# A helical minibinder against a Bacteroidota response regulator

The surface covered on this response regulator from Bacteroidota comprises a loop-rich stretch, a short strand and a helix bearing both hydrophobic and charged side chains. A 64-residue minibinder lies across it, using mainly its first and third helices. All structures and effects on binding here are computed predictions, not measurements.

Target: MLNSGPIILIEDDTDDQELIGKAIREVGMSNEIIYLDNGADALQFLVTTTVQPFIILCDMNMPKMNGIELKMRIDENKELRKKSIPFVFFSTTANKMTVNLAYTKMTVQGFFEKSDQYKELVRTLKIIFDYWRESIHPNS

Starting binder: SEYEKALRENKAHLKKVLDFTVRKGMLSRKKAKEFLEEGKKIKDPGEVLVLISEVFKYLARENQ

Backbone model:
């Protein structure tokens, strides 16, 4: 299956890692989930990995290297840009500061708010994963 | 410019998301047209991403 690469989940809060990981499994995704708790380790993993990730889910607000900084580092890396890995941000709130991505030259593939409602989280992830599964295979 | 390129790419992404959701029966053609028209008015690449997020949020709250 061409969309079998790992799902990269970048989140510093272990409770949120567990919650999102559970929701990914409830969607029915069998992909490996790689849990990283900071942007620096995530960047190092992405640079050294020999596999093609299916998608990156990244918390916008992390200590040390936040999600925006991570995305900028990915875009600066010629080899990572060639991989064209879908990059989706998530956040606890979608306030004006987090949505002012217009001042950056980023081309992100999505942004969603973490919901306190677990069922909404599962539905959101299902739509995101279904979309990217088809976008990697147009006309399939 | 990079700004204008990002704006165009994000709007193209919005349209692809909307076309997908209509094809799958998740979103009506009427509602998709409303989102698309809202997107046409946007001048900031980041605001387009916010609109895409609102599409997902809208769909997550609707019954299947």
């Amino acid at each position: 299956m061409l969309n079998s690469g790992p799902i990269i989940l970048i989140e510093d809060d272990t409770d949120d890692q567990e919650l999102i990981g559970k929701a990914i499994r409830e969607v029915g995704m069998s992909n490996e989930i790689i849990y990283l708790d900071n942007g620096a380790d995530a960047l190092q993993f992405l640079v050294t990995t020999t596999v093609q990730p299916f998608i990156i889910l990244c918390d916008m607000n992390m200590p040390k290297m936040n999600g925006i900084e991570l995305k900028m580092r990915i875009d600066e890396n010629k080899e990572l840009r060639k991989k064209s890995i879908p990059f989706v941000f998530f956040s606890t709130t979608a306030n004006k500061m987090t949505v002012n991505l217009a001042y950056t030259k980023m081309t992100v593939q999505g942004f969603f708010e973490k919901s306190d409602q677990y069922k909404e989280l599962v539905r959101t992830l299902k739509i995101i994963f279904d979309y990217w599964r088809e976008s990697i295979h147009p006309n399939s | 410019s990079e700004y204008e390129k990002a704006l165009r790419e994000n709007k193209a992404h919005l349209k692809k998301v909307l076309d997908f959701t209509v094809r799958k029966g998740m979103l009506s053609r009427k509602k998709a047209k409303e989102f698309l028209e809202e997107g046409k008015k946007i001048k900031d690449p980041g605001e387009v991403l916010v609109l895409i997020s609102e599409v997902f949020k809208y769909l997550a709250r609707e019954n299947q």

Residues numbered up to 64 below are the binder's, and those from 94 upward are the target's. Each variant is made from the parent, the best design so far.

## Along the target's helix and strand

The binder bearing Lys16 to Trp and Leu59 to Met is predicted to underperform the parent. Lys16, on helix 1, only grazes target Tyr131, while Leu59, on helix 3, rests on Ile127. The variant cannot be placed reliably on the target, so its contacts cannot tell us which swap does the harm.

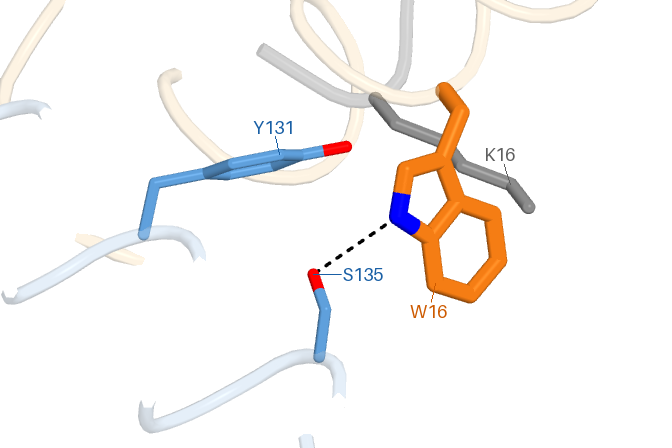
Lys16 to Trp beside target Tyr131 and Ser135, with the old side chain gray, the new one orange and target residues blue. Only one of the repeated predictions is pictured each time, with dashes for its possible hydrogen bonds; the text counts only contacts that most of the models share.

With His13 to Gln and Ser53 to Val, the modelled complex holds about as before, and the parent stays. Gln13 keeps histidine's hydrogen bond to Tyr131 but loses the one to the Gln109 backbone, along with the packing on Gln109, Tyr131 and Trp132. Val53 still touches Phe111, without serine's bond to its backbone. The lost contacts may be worth little, or the swaps may offset each other.

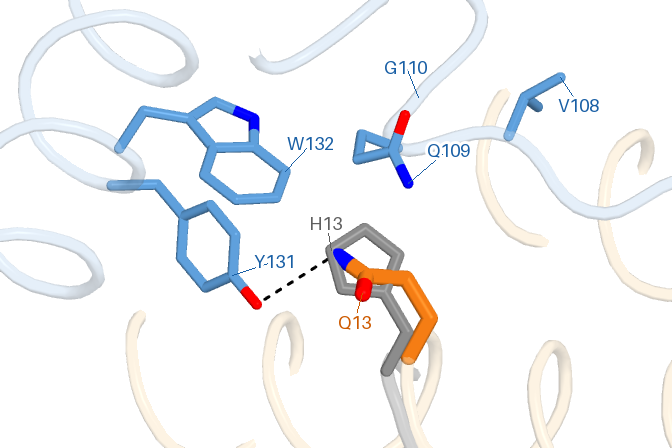
His13 to Gln among target Gln109, Tyr131 and Trp132.

The Leu59 to Ile variant's predicted engagement remains steady, and the swap is not kept. Both isomers lean on Ile127, which suggests that this hydrophobic contact tolerates either branching pattern.

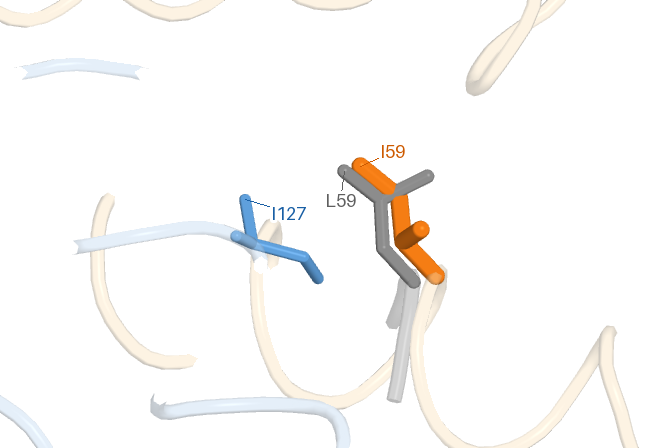
Leu59 to Ile next to target Ile127.

## Between the target's loop and aromatic rings

When Tyr3 to Glu and His13 to Phe are introduced, predicted binding improves greatly, and this variant becomes the parent. Tyr3 hardly reaches Ala102, whereas Glu3 lies against Thr104. Phe13 gives up histidine's hydrogen bonds but keeps Gln109, Tyr131 and Trp132 as neighbours and adds Gly110. A nonpolar ring plausibly suits this aromatic site because it costs less to remove from water. Binder Ala6 and Asn10 also pick up Met106, and Pro45 meets Thr104, but we cannot divide the credit between the swaps.

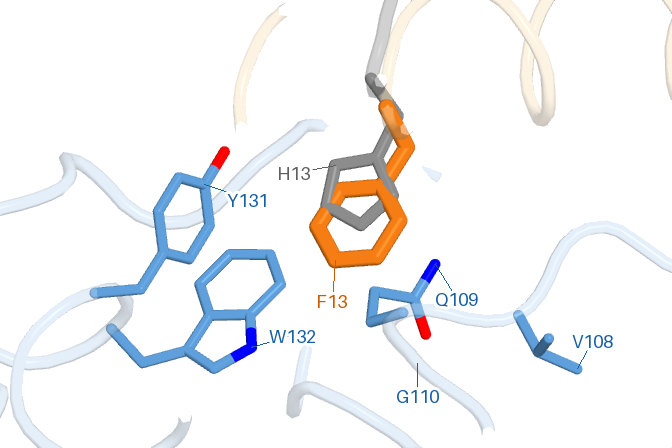
His13 to Phe with target Gln109, Gly110, Tyr131 and Trp132.

If we introduce Phe13 to Met, we expect looser binding. Methionine still reaches Gln109, Tyr131 and Trp132 but misses Gly110. Hydrophobicity alone seems insufficient, with a flat, rigid ring filling the site better than a flexible chain.

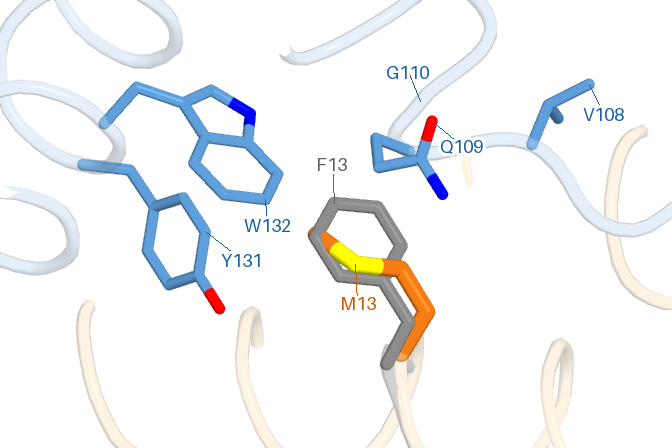
Phe13 to Met with target Gln109, Gly110, Tyr131 and Trp132.

The binder bearing Phe13 to Asn and Val50 to Gly falls far below the parent in predicted binding. Asn13 holds none of the ring's contacts, and Gly50 abandons valine's packing on Asn95 and Val99. Binder Asn10 also loses its bond to Met106. Both swaps remove nonpolar surface, and glycine may loosen helix 3, so either could be responsible.

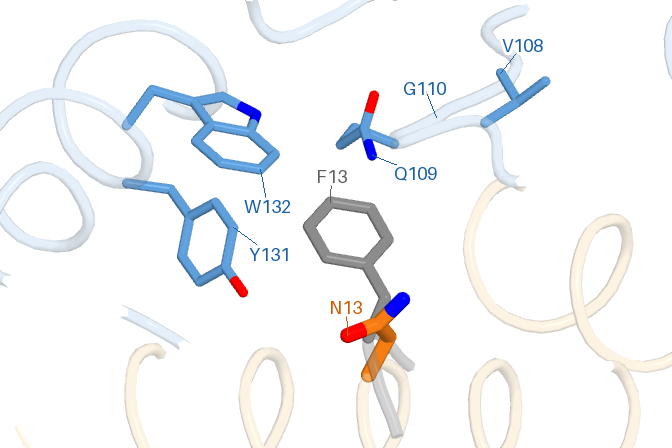
Phe13 to Asn near target Gln109, Tyr131 and Trp132.

## Helix 3 over the strand

Owing to Glu47 to Lys and Ser53 to Thr, the modelled complex weakens. Glu47 forms a salt bridge with target Lys96, whereas the like-charged Lys47 finds no lasting partner. Thr53 bonds to the Phe111 backbone in place of serine's packing on Phe111 and Phe112, and binder Leu49 loses Phe111 as well. The charge reversal and the added branch are both plausible causes.

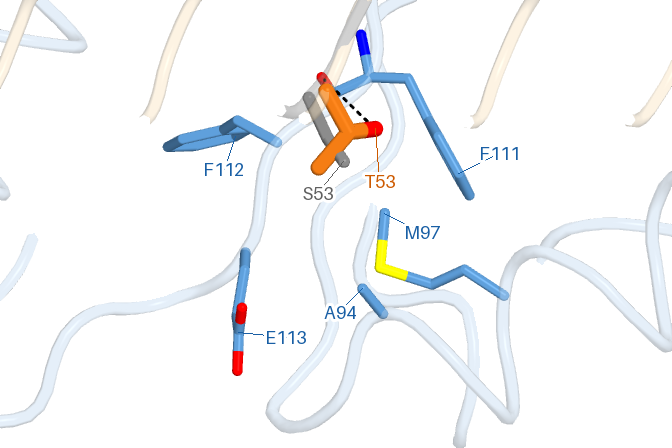
Ser53 to Thr beside target Phe111, Phe112 and Glu113.

The Ser53 to Ala variant's engagement is predicted to intensify, making it the new parent. Alanine retains Phe111 and lets go of Phe112, while binder Asn10 gains a hydrogen bond to the Val108 backbone. The local contacts alone do not explain the gain. Perhaps a small, helix-favoring side chain seats well here without burying a hydroxyl.

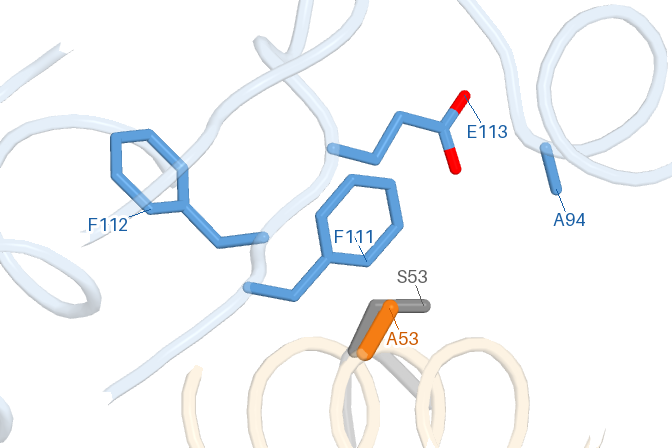
Ser53 to Ala beside target Ala94, Phe111 and Phe112.

## Along helix 1 and the chain ends

When Thr21 to Trp goes into the parent, computed binding is greatly weakened. Thr21 just brushes Ile127, whereas tryptophan presses on Ile127, Asp130 and Tyr131. Farther along helix 1, however, Phe13 loses Gly110, Asn10 loses Val108 and Glu2 loses Lys105. The bulky ring may win its own contacts by levering the helix out of position.

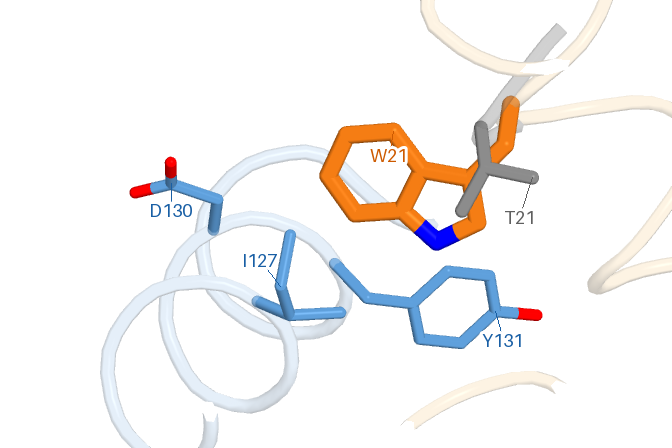
Thr21 to Trp with target Ile127, Asp130 and Tyr131.

If we swap Asn10 to Val, the prediction is much looser binding. Asparagine's amide hydrogen-bonds to the loop backbone at Met106 and Val108, which valine's side chain cannot do. Valine makes no stable contact, and binder Glu2 and Ala6 leave Lys105 while Glu9 leaves Thr107. The amide therefore appears to pin this end of helix 1 to the loop.

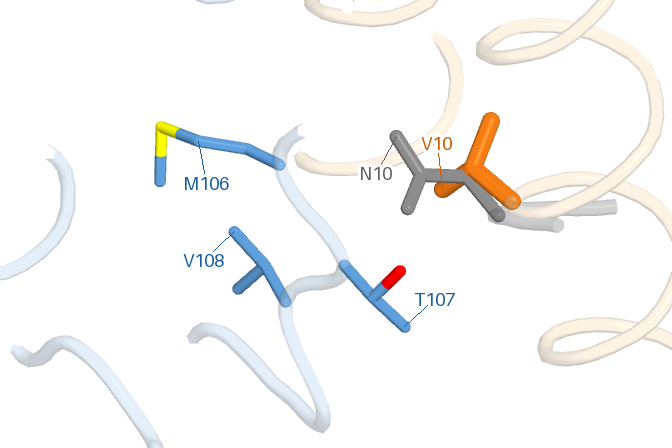
Asn10 to Val beside target Met106, Thr107 and Val108.

The binder bearing Glu3 to Gln and Gln64 to Ala is predicted to perform like the parent and is not carried forward. Gln3 rests on Thr104 just as glutamate does, so the charge seems dispensable. Terminal residue 64 merely trades a glancing touch on Glu120 for one on Arg123. New contacts between binder Glu47 and Asn100 bring no evident net benefit.

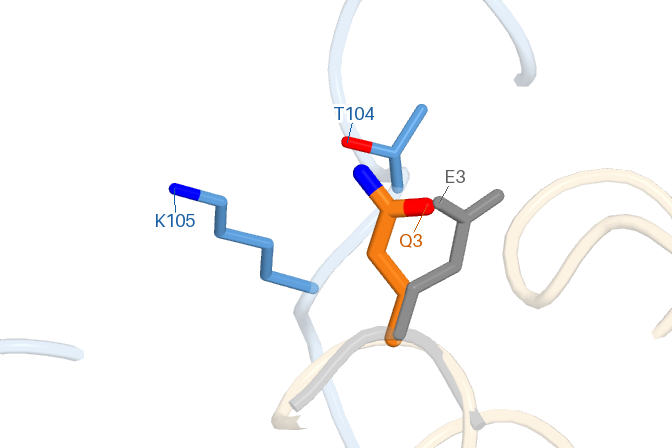
Glu3 to Gln near target Thr104 and Lys105.

## Both helices across the target's face

With Phe13 to Leu and Leu49 to Tyr, the computed complex weakens sharply. Leu13 keeps Gln109 and Tyr131 but misses Gly110 and Trp132. On helix 3, Tyr49 keeps Val108, exchanges Phe111 for Leu101 and bonds to the backbone of Met106 and Val108, the very partners Asn10 now loses. Tyrosine may be displacing the asparagine, though that effect cannot be separated from losing the ring at 13.

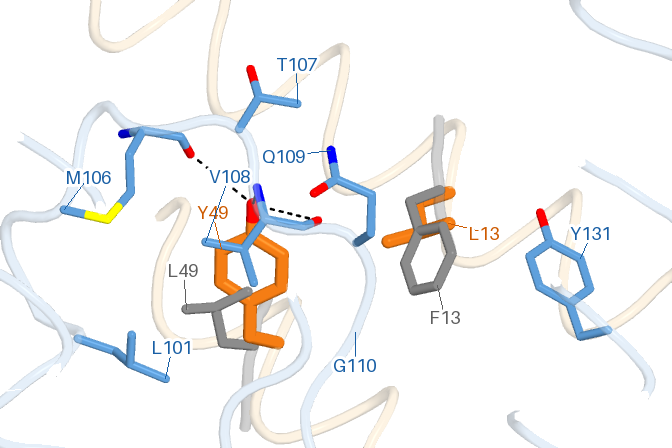
Leu49 to Tyr and Phe13 to Leu with target Leu101, Met106, Val108, Gln109 and Tyr131.

The Ala60 to Glu variant's predicted engagement fades drastically. Ala60, late in helix 3, sits against Glu120 and bonds to Arg123 through its backbone. No dependable arrangement emerges for the variant, but a longer, negative side chain could both crowd this spot and repel Glu120.

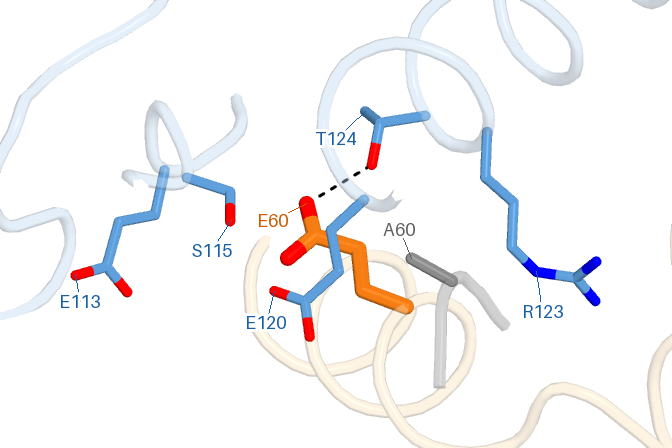
Ala60 to Glu among target Glu113, Glu120, Arg123 and Thr124.

When Phe13 to Ser is introduced, modelled binding is severely weakened. Serine only skims Val108, Gln109 and Tyr131, where the ring spans Gln109, Gly110, Tyr131 and Trp132. As a lone swap, this is good evidence that the site needs filling.

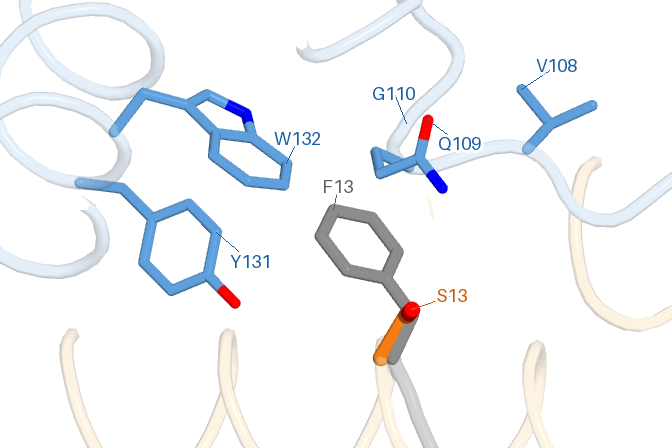
Phe13 to Ser with target Val108, Gln109, Gly110, Tyr131 and Trp132.

If we introduce Glu2 to Gln and Lys16 to Asn, we see tighter predicted binding, and both swaps join the parent. These helix 1 positions keep their partners, Lys105 for residue 2 and Tyr131 for residue 16. Elsewhere, binder Leu49 gains Tyr103 and Met26 loses Ile127. The contacts neither explain the improvement clearly nor single out one swap.

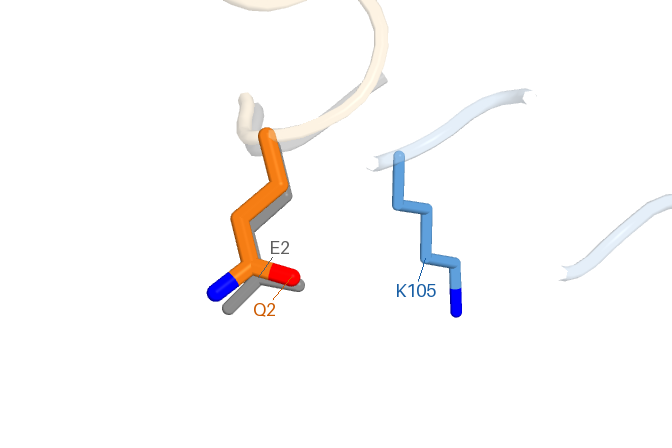
Glu2 to Gln next to target Lys105.

The binder bearing Asn16 to Phe and Val50 to Ala is predicted to do far worse than the parent. Asn16 lies on Tyr131 and Val50 on Asn95 and Val99, but the variant has no trustworthy placement to compare. An aromatic at 16 and a smaller residue at 50 each appear in an earlier losing pair, so both remain suspects.

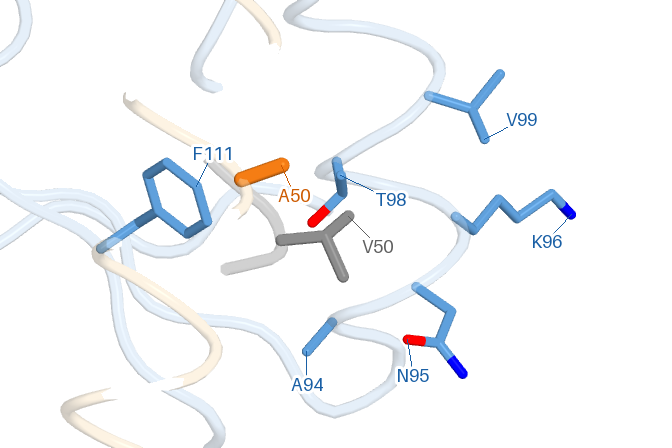
Val50 to Ala near target Asn95, Val99 and Phe111.

## The whole interface

The best design carries Glu2 to Gln, Tyr3 to Glu, His13 to Phe, Lys16 to Asn and Ser53 to Ala. Its interface is confidently modelled, and its predicted binding is far better than that of the starting binder.

Final binder: SQEEKALRENKAFLKNVLDFTVRKGMLSRKKAKEFLEEGKKIKDPGEVLVLIAEVFKYLARENQ

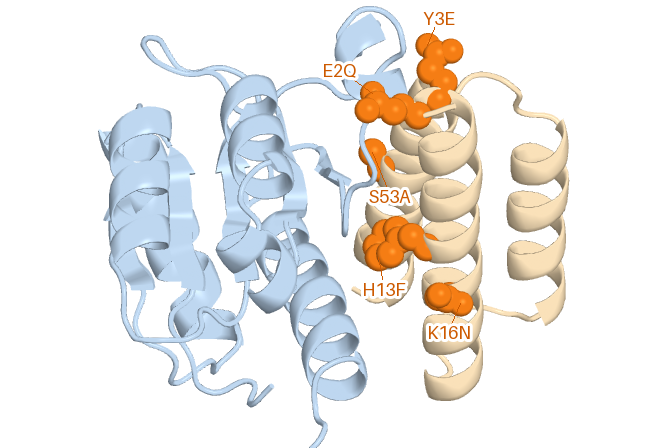
The final complex, with the target pale blue, the binder pale orange and side chains that differ from the start as orange spheres.

The predictions favor a binder with phenylalanine at 13, between the Gln109–Gly110 loop and the Tyr131–Trp132 pair, asparagine at 10 to bond with the loop backbone, and a small alanine at 53 over Phe111. Position 60 does best small and uncharged beside Glu120, while 59 accepts leucine or isoleucine. Paired swaps give less certain support to leucine at 49 and valine at 50.

Other contacts in the final model are untested. Val17 and Phe20 cover Tyr131, Phe56 lies on Ile127 and Ile128, and Lys24, Lys57 and Arg61 form salt bridges with Glu134, Glu113 and Glu120, respectively.

The predictions argue against replacing the ring at 13 or the amide at 10, and against tryptophan at 21 or glutamate at 60. More tentatively, they disfavor aromatics at 16 or 49, lysine at 47 and a smaller residue at 50.